Designing an antibody Fv against NADH dehydrogenase subunit E

The target is NADH dehydrogenase subunit E from Roseobacteraceae: MKRMMAAASAGLVLTLGACIAPPEGVNPEDVQEYKLAAASIGCEMATEADFQPVELQAGLTREQSTGITSYLLSKGEAERLPGGGVKLTTGACS

The starting Fv, numbered sequentially along each chain, is: VH: QITLKESGPTLVKPTQTLTLTCTFSGFLRLSRRMQLSWIRQPPGKALEWLASIDYKDDKSYNPSLKSRLTVTKDTSKNQVVLTMTNMDPVDTATYYCARTVRNVVNYWGQGTLVTVSS VL: DIQMTQSPSSLSTSVGDRVTITCRASQDIDDDLAWYQQKPGKAPKLLIYDASKFYSGVASRFSGSGSGTDFTFTISSLQPEDVATYFCQQTEEYPLTFGQGTKLEIK

Here is the predicted structure of the unmutated complex.
């Protein structure tokens, strides 16, 4: 799969950042609250509508939710669903 | 799973002070993104918000009741306490402990009916 | 303070009918509105927030719309288990305020 994420430079160059960290404005407690919220709906967020209650319960914006999902995927703590959503695989979801 | 449970007296005489405790679990603590709120409902009537408290001890009170209300918390016990002075029969209501996020109540306790009568 | 006015105050209709409840705010609240369902003797349950976003476990026959001062809650096809009181709440500012509620019954 071709990545469209680009690091800012004098050209459109996709630079792979090596940092596996939660997004800015998100602390470790926020990640834990996100996992608890996902577990409360059955660990699968297949559609945008599934993310809404998780985001409200954890008090997160869509950008923060998206960043946490990417972070968990990179750590192997979540997996992609065939239809484009995610399933958490750690904690109460394992 | 999130659990909120109200405890305290169910019968109070006029002029007495009501003290209710909410014990919560299922979330790590009052985080910077949520508040614990007290909301009441007189029998057959509309819900009325009373007070909210967040993780930094910032408090908000219904202005019409502010002189009678105090909300405090004990984070080590996962408890929030509401005190309401000078109770009157019109204060008879079901009192709810509630979890609020961005002013939305996403989870309610089961509520406790407090009757104020002689 | 922001006053919330619901209409109708009560409604009696048949299983399968479309139900429409309105909520009007005394000032512009953008989309900062939530809808709750309360069955007799029970605590309220959040259905919809930000005027139109579904909370967890909400049946697809429920929907919300509106912005500014006028908001609508709809049940597309009433079911027996939908008998309850429904009410709105503005989430824009303190003091938080609720509509008076709409008691929904089946004929």
């Amino acid at each position: 799969m071709k990545r469209m994420m680009a690091a800012a430079s004098a050209g459109l160059v996709l630079t792979l950042g090596a940092c596996i960290a939660p997004p800015e404005g998100v602390n470790p407690e926020d990640v834990q609250e996100y996992k608890l919220a996902a577990a409360s709906i059955g660990c699968e967020m297949a559609t945008e509508a599934d993310f809404q209650p998780v985001e409200l319960q954890a008090g997160l914006t869509r950008e923060q939710s998206t960043g946490i999902t990417s972070y968990l995927l990179s750590k192997g703590e979540a997996e992609r669903l065939p239809g484009g959503g995610v399933k958490l695989t750690t904690g109460a979801c394992s | 799973q999130i659990t909120l449970k109200e405890s305290g007296p169910t019968l109070v005489k006029p002029t007495q002070t009501l003290t209710l405790t909410c014990t919560f679990s299922g979330f790590l603590r009052l985080s910077r993104r949520m508040q614990l709120s007290w909301i009441r409902q007189p029998p057959g009537k509309a819900l009325e918000w009373l007070a909210s408290i967040d993780y930094k001890d910032d408090k908000s009170y219904n202005p019409s009741l502010k002189s009678r209300l105090t909300v405090t918390k004990d984070t080590s016990k996962n408890q929030v306490v509401l005190t309401m002075t000078n109770m009157d029969p019109v204060d008879t209501a079901t009192y709810y402990c509630a979890r609020t996020v961005r002013n939305v109540v996403n989870y309610w306790g089961q509520g406790t009916l407090v009757t104020v009568s002689s | 303070d922001i006053q919330m006015t619901q209409s109708p105050s009560s409604l009696s209709t048949s299983v399968g009918d479309r139900v429409t409840i309105t909520c009007r705010a005394s000032q512009d609240i953008d989309d900062d509105l939530a809808w709750y369902q309360q069955k007799p003797g029970k605590a309220p349950k959040l259905l919809i927030y930000d005027a139109s976003k579904f909370y967890s476990g909400v049946a697809s026959r429920f929907s919300g719309s509106g912005s500014g001062t006028d908001f609508t809650f709809t049940i597309s096809s009433l079911q027996p288990e939908d008998v309850a009181t429904y009410f709105c709440q503005q989430t824009e500012e303190y003091p938080l305020t609720f509509g008076q509620g709409t008691k929904l019954e089946i004929k």

No experiment supports the structures or binding outcomes given here; all are computed predictions.

Step 1. Light-chain Y49F in the framework and Y55I in CDR-L2 together make the modelled interaction weaker. The tyrosines lie against target Q52, P53 and L56, and light-chain Y49 hydrogen-bonds to the target Q52 backbone. Losing its hydroxyl may matter, but the variant cannot be placed reliably, and neither swap is isolated. The starting design remains the current lead.

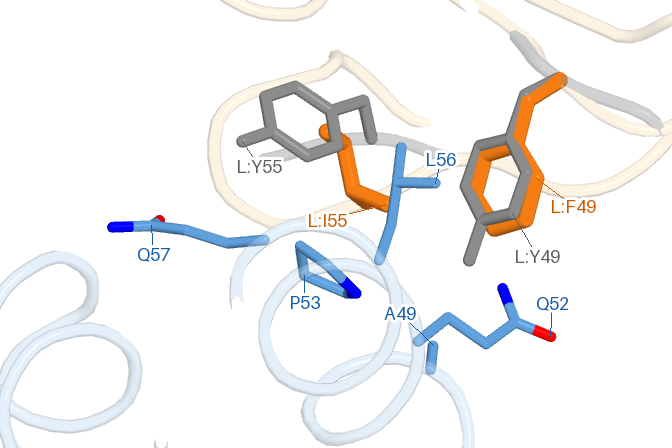
Light-chain Y49F and Y55I are laid onto the earlier pose near target A49, Q52, P53, L56 and Q57, with old side chains gray, new ones orange and target residues blue. These views use one predicted model apiece and draw its polar contacts as dashes; the text follows the consensus of the predictions, so the two can differ.

Step 2. With heavy-chain Y107H in CDR-H3, the modelled interface improves, and the swap is kept. Neither ring holds a steady contact with the target, but heavy-chain R99 now rests against target Q57. The benefit may be indirect, with the smaller ring letting its neighbours settle.

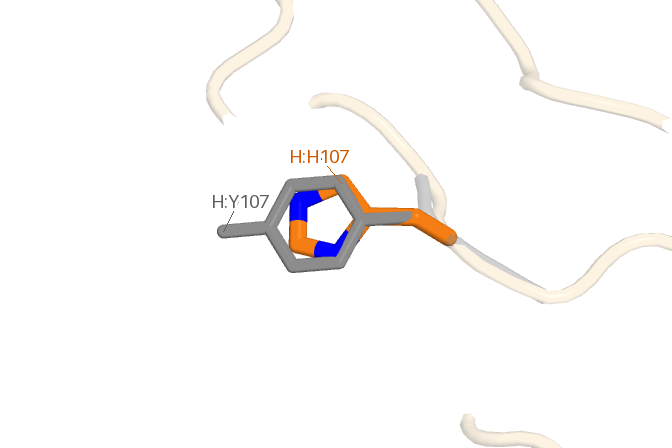
Heavy-chain Y107H is shown, with no target residue near enough to draw.

Step 3. Heavy-chain S31N in CDR-H1 is paired with light-chain Y55G, and the modelled interaction gets stronger. The new asparagine only grazes target E33. The glycine gives up the tyrosine's packing against target P53 and L56, and light-chain S56 also loses its contact with P53. That packing appears dispensable, though the contacts do not explain the gain. Both swaps enter the current lead.

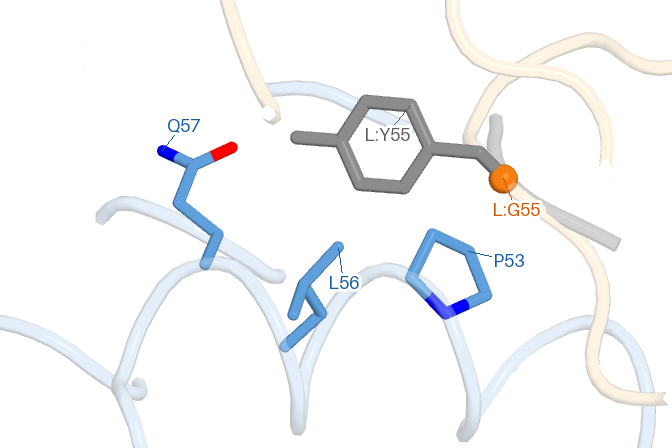
Light-chain Y55G appears beside target P53, L56 and Q57.

Step 4. Heavy-chain N106V in CDR-H3 weakens the modelled interaction and is dropped. The asparagine only brushes target L56 and Q57, whereas valine packs against L56. Heavy-chain H107 gains contact with target Q57, but heavy-chain I2 and R99 lose their packing there. The added hydrophobic contact seems not to repay this rearrangement.

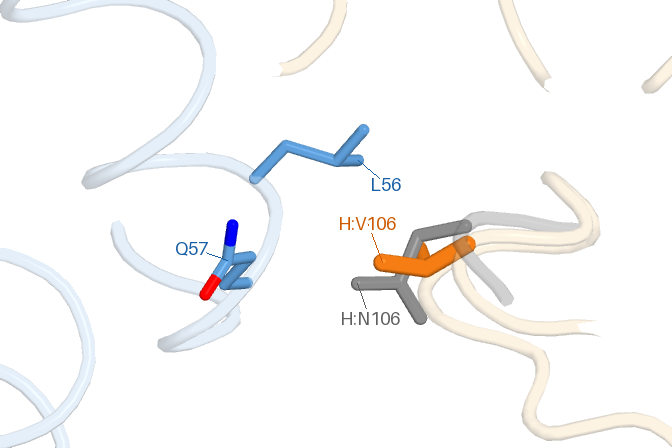
Heavy-chain N106V is drawn with target L56 and Q57.

Step 5. When heavy-chain M34Q in CDR-H1 joins V101T and N106V in CDR-H3, the modelled interface deteriorates sharply. The pose shifts, and heavy-chain N31, Q34 and T101 form hydrogen bonds to the target backbone from L56 to G59. Meanwhile, heavy-chain R32 and R33 lose their bonds to target G25, and R32 loses its salt bridge to target D30. New hydrogen bonds need not help when they displace an existing arrangement. The current lead stays.

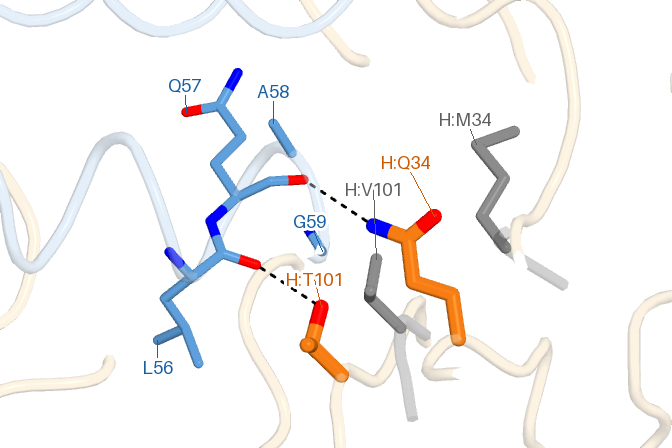
Heavy-chain V101T and M34Q are shown with target L56, Q57, A58 and G59.

Step 6. Heavy-chain L28P in CDR-H1 leaves the modelled interaction about the same and is not adopted. The leucine's backbone hydrogen-bonds to target E33. Proline, which has no backbone NH to donate, only skims target E29, Q32, E33 and L36, so that bond appears to contribute little on balance.

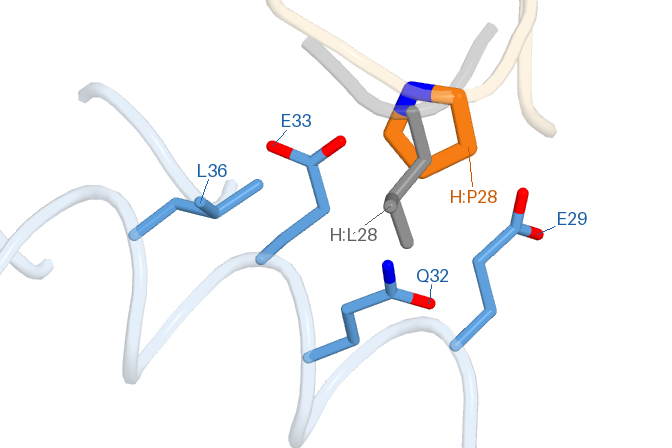
Heavy-chain L28P appears with target E29, Q32, E33 and L36.

Step 7. Combining heavy-chain M34Q and N106V makes the modelled interaction much weaker, and both are discarded. Valine again meets target L56 while heavy-chain I2 and R99 lose their packing against target Q57. Glutamine grazes target E33, where methionine has no steady target contact. Since the drop exceeds that for N106V alone, M34Q probably adds a cost, perhaps by disturbing support for the loop.

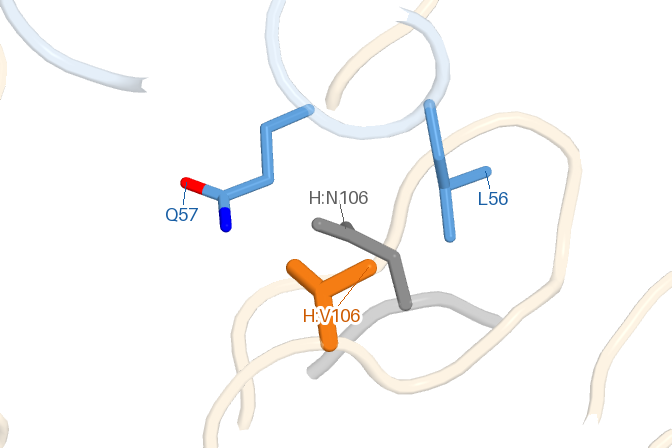
Heavy-chain N106V is shown beside target L56 and Q57.

Step 8. With heavy-chain L28K, the modelled interface deteriorates, so leucine stays. Lysine finds no steady partner despite the nearby glutamates, and the backbone bond to target E33 disappears. Proline loses that bond without penalty, so the likelier cause lies at heavy-chain R33, which here loses its bond to target G25 and its packing against D30 and L60.

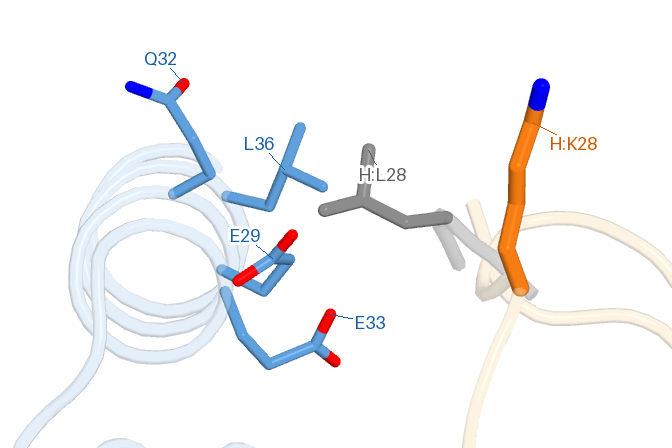
Heavy-chain L28K is drawn near target E29, Q32, E33 and L36.

Step 9. Heavy-chain L28P comes with the CDR-H3 swaps T100L and N106V, and the modelled interaction gets far weaker. Neither proline nor the new leucine holds on to the target. Valine repeats its trade around target L56 and Q57, and heavy-chain R33 loses contact with target L60. The extra cost beyond N106V may come from T100L or from the combination. None is kept.

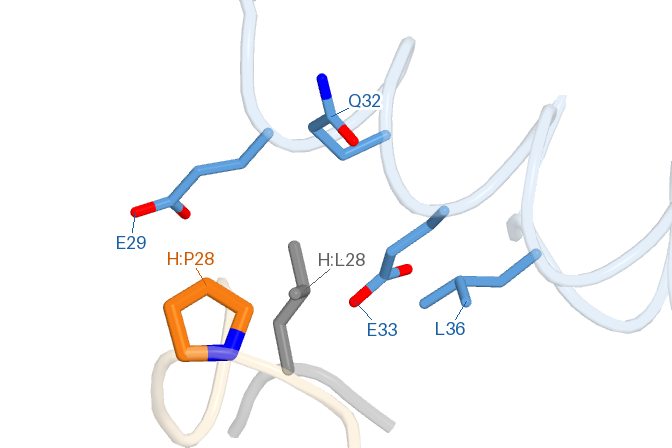
Heavy-chain L28P is shown near target E29, Q32, E33 and L36.

Step 10. Heavy-chain R32S in CDR-H1 and light-chain F54Y in CDR-L2 leave the modelled interface roughly level, and the current lead stands. Tyrosine preserves the phenylalanine's packing against target A49 and its backbone bond to target Q52. Serine gives up the arginine's links to target G25 and D30, while heavy-chain R33 loses packing against D30 and L60. The salt bridge from heavy-chain R32 therefore looks expendable.

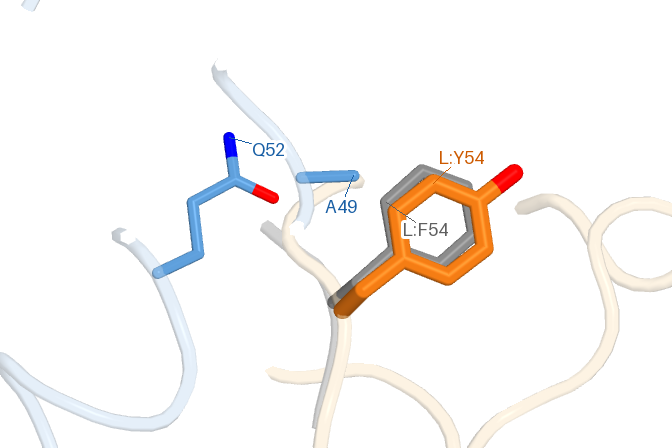
Light-chain F54Y appears with target A49 and Q52.

Step 11. Pairing heavy-chain L28P with V101T makes little difference to the modelled interaction, and neither is carried forward. Proline again touches the target only lightly. Threonine, similar in shape to valine, exchanges packing against target L56 for a hydrogen bond to its backbone. Heavy-chain H107 replaces R99 in packing against target Q57. These exchanges may roughly cancel.

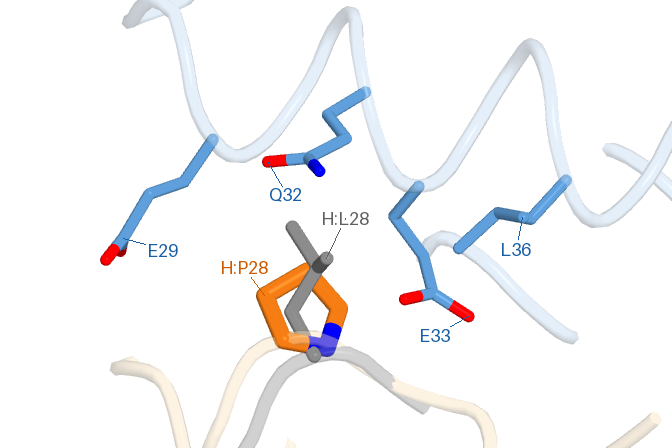
Heavy-chain L28P is drawn beside target E29, Q32, E33 and L36.

Step 12. Light-chain F54Y alone leaves the modelled interaction essentially unchanged. Both residues lie against target A49 and bond through their backbone to target Q52, so the added hydroxyl seems to offer nothing. The current lead keeps phenylalanine.

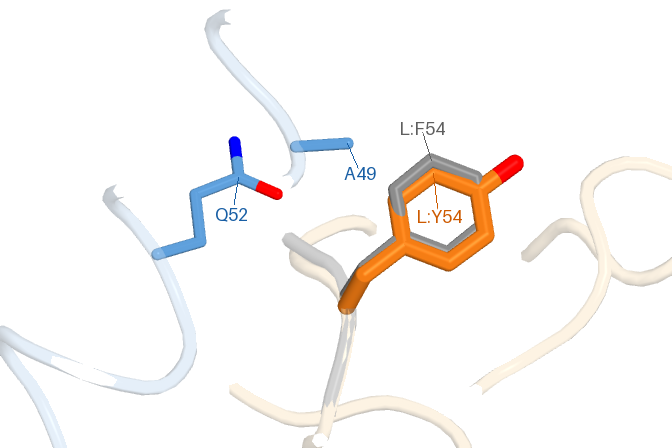
Light-chain F54Y is shown next to target A49 and Q52.

Step 13. After heavy-chain V101L, the modelled interface deteriorates greatly, and valine is retained. Leucine keeps the contact with target L56 and also reaches Q57, but heavy-chain R33 loses its bond to target G25 and its packing against D30 and L60. Given that threonine is tolerated in step 11, the extra bulk plausibly disturbs the seating of the neighbouring loop.

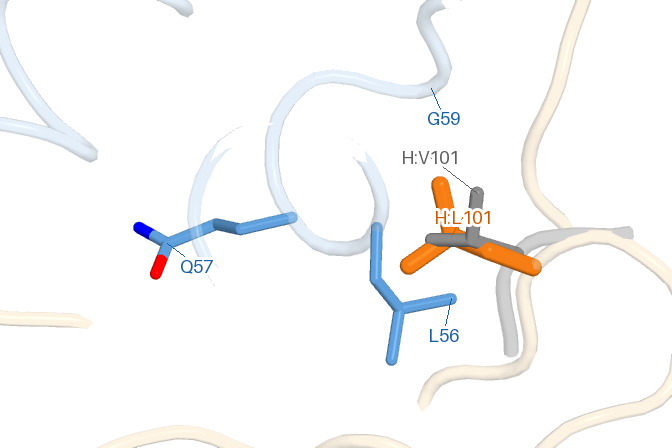
Heavy-chain V101L appears with target L56, Q57 and G59.

Step 14. Heavy-chain R29E, N31S and R32E, all in CDR-H1, make the modelled interaction stronger and form the new current lead. The arginines' salt bridges to target E29 and D30 vanish, along with the bond from heavy-chain R32 to target G25. Heavy-chain E32 merely brushes target N27, while heavy-chain E29 and the restored S31 have no steady partner. Heavy-chain R33 loses its bond to target G59 but keeps its salt bridge. The contacts do not explain this gain beside an acidic surface, and no single swap can take the credit.

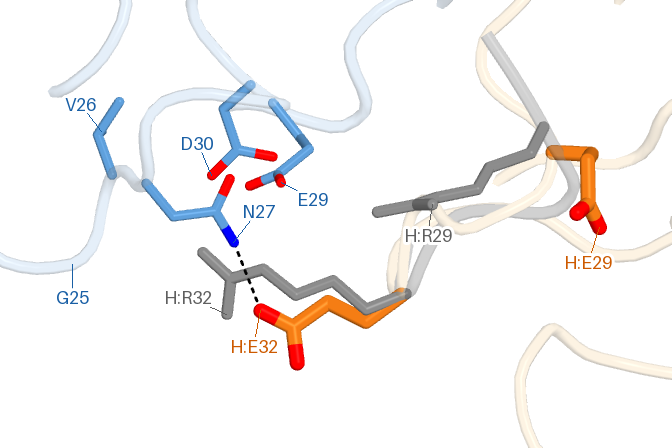
Heavy-chain R32E and R29E are drawn with target G25, V26, N27, E29 and D30.

Step 15. Heavy-chain R33Q in CDR-H1 is combined with light-chain F54L and G55D, and the modelled interaction gets much weaker. No reliable pose emerges, so the new contacts are unknown. Glutamine cannot reproduce the arginine's salt bridge to target D30, which is one plausible cause. Removing the ring beside target A49 or adding charge near target P53 could also contribute. All are set aside.

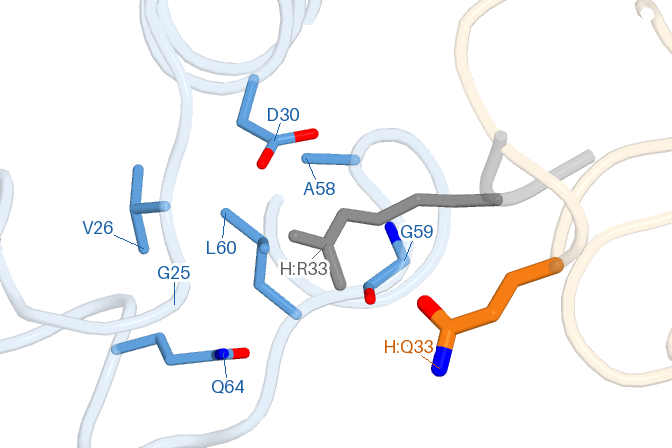
Heavy-chain R33Q is laid onto the earlier pose near target G25, D30, G59, L60 and Q64.

Step 16. With heavy-chain L28P, R33Q and V101T, the modelled interface deteriorates severely, and the current lead is unchanged. The pose shifts: proline only skims target E29 and E33, threonine stays against target L56, and heavy-chain N106 moves from target Q57 to L56. Where arginine engages target G25, D30, G59 and L60, glutamine just grazes G59. Because the other two swaps are neutral together in step 11, albeit on an earlier lead, R33Q is the likeliest cause.

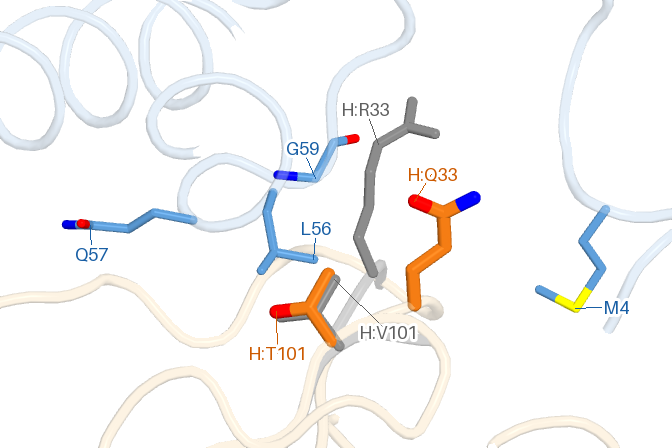
Heavy-chain R33Q and V101T are shown near target M4, L56, Q57 and G59, with the old binder laid onto the new pose.

The best design comes from step 14 and carries heavy-chain R29E, R32E and Y107H with light-chain Y55G. Its modelled interaction is far stronger than that of the start, and its interface is predicted with confidence.

Its sequence is: VH: QITLKESGPTLVKPTQTLTLTCTFSGFLELSERMQLSWIRQPPGKALEWLASIDYKDDKSYNPSLKSRLTVTKDTSKNQVVLTMTNMDPVDTATYYCARTVRNVVNHWGQGTLVTVSS VL: DIQMTQSPSSLSTSVGDRVTITCRASQDIDDDLAWYQQKPGKAPKLLIYDASKFGSGVASRFSGSGSGTDFTFTISSLQPEDVATYFCQQTEEYPLTFGQGTKLEIK

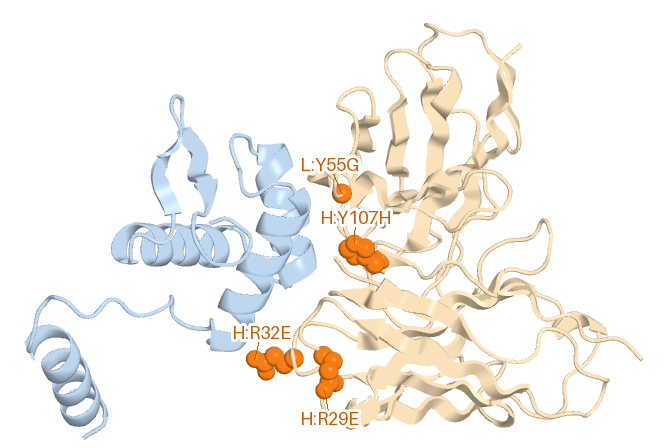
The whole final complex shows the target in pale blue and the binder in pale orange, with side chains that differ from the start as orange spheres.

The predictions favor a binder that covers the target helix around Q52, L56 and Q57 with closely fitted side chains. Compact heavy-chain V101 and V104 meet target L56, while heavy-chain I2, R99 and N106 surround target Q57. Light-chain Y49, K53 and F54 gather around target Q52, with either phenylalanine or tyrosine serving at position 54. On the acidic side, the predictions favor a long, positive heavy-chain R33 linking target D30 to the G25 and G59 loops. Heavy-chain R99 pairs with target E33, and heavy-chain L28 packs nearby, where proline is tolerated but lysine is not.

The favored design also has histidine at heavy-chain 107 and glycine at light-chain 55, and needs no arginine at heavy-chain 29 or 32. On the heavy chain, the predictions argue against leucine at 101, valine at 106 and probably glutamine at 33 or 34. Avoid gaining a local contact at the expense of heavy-chain R33 or the packing around target Q57.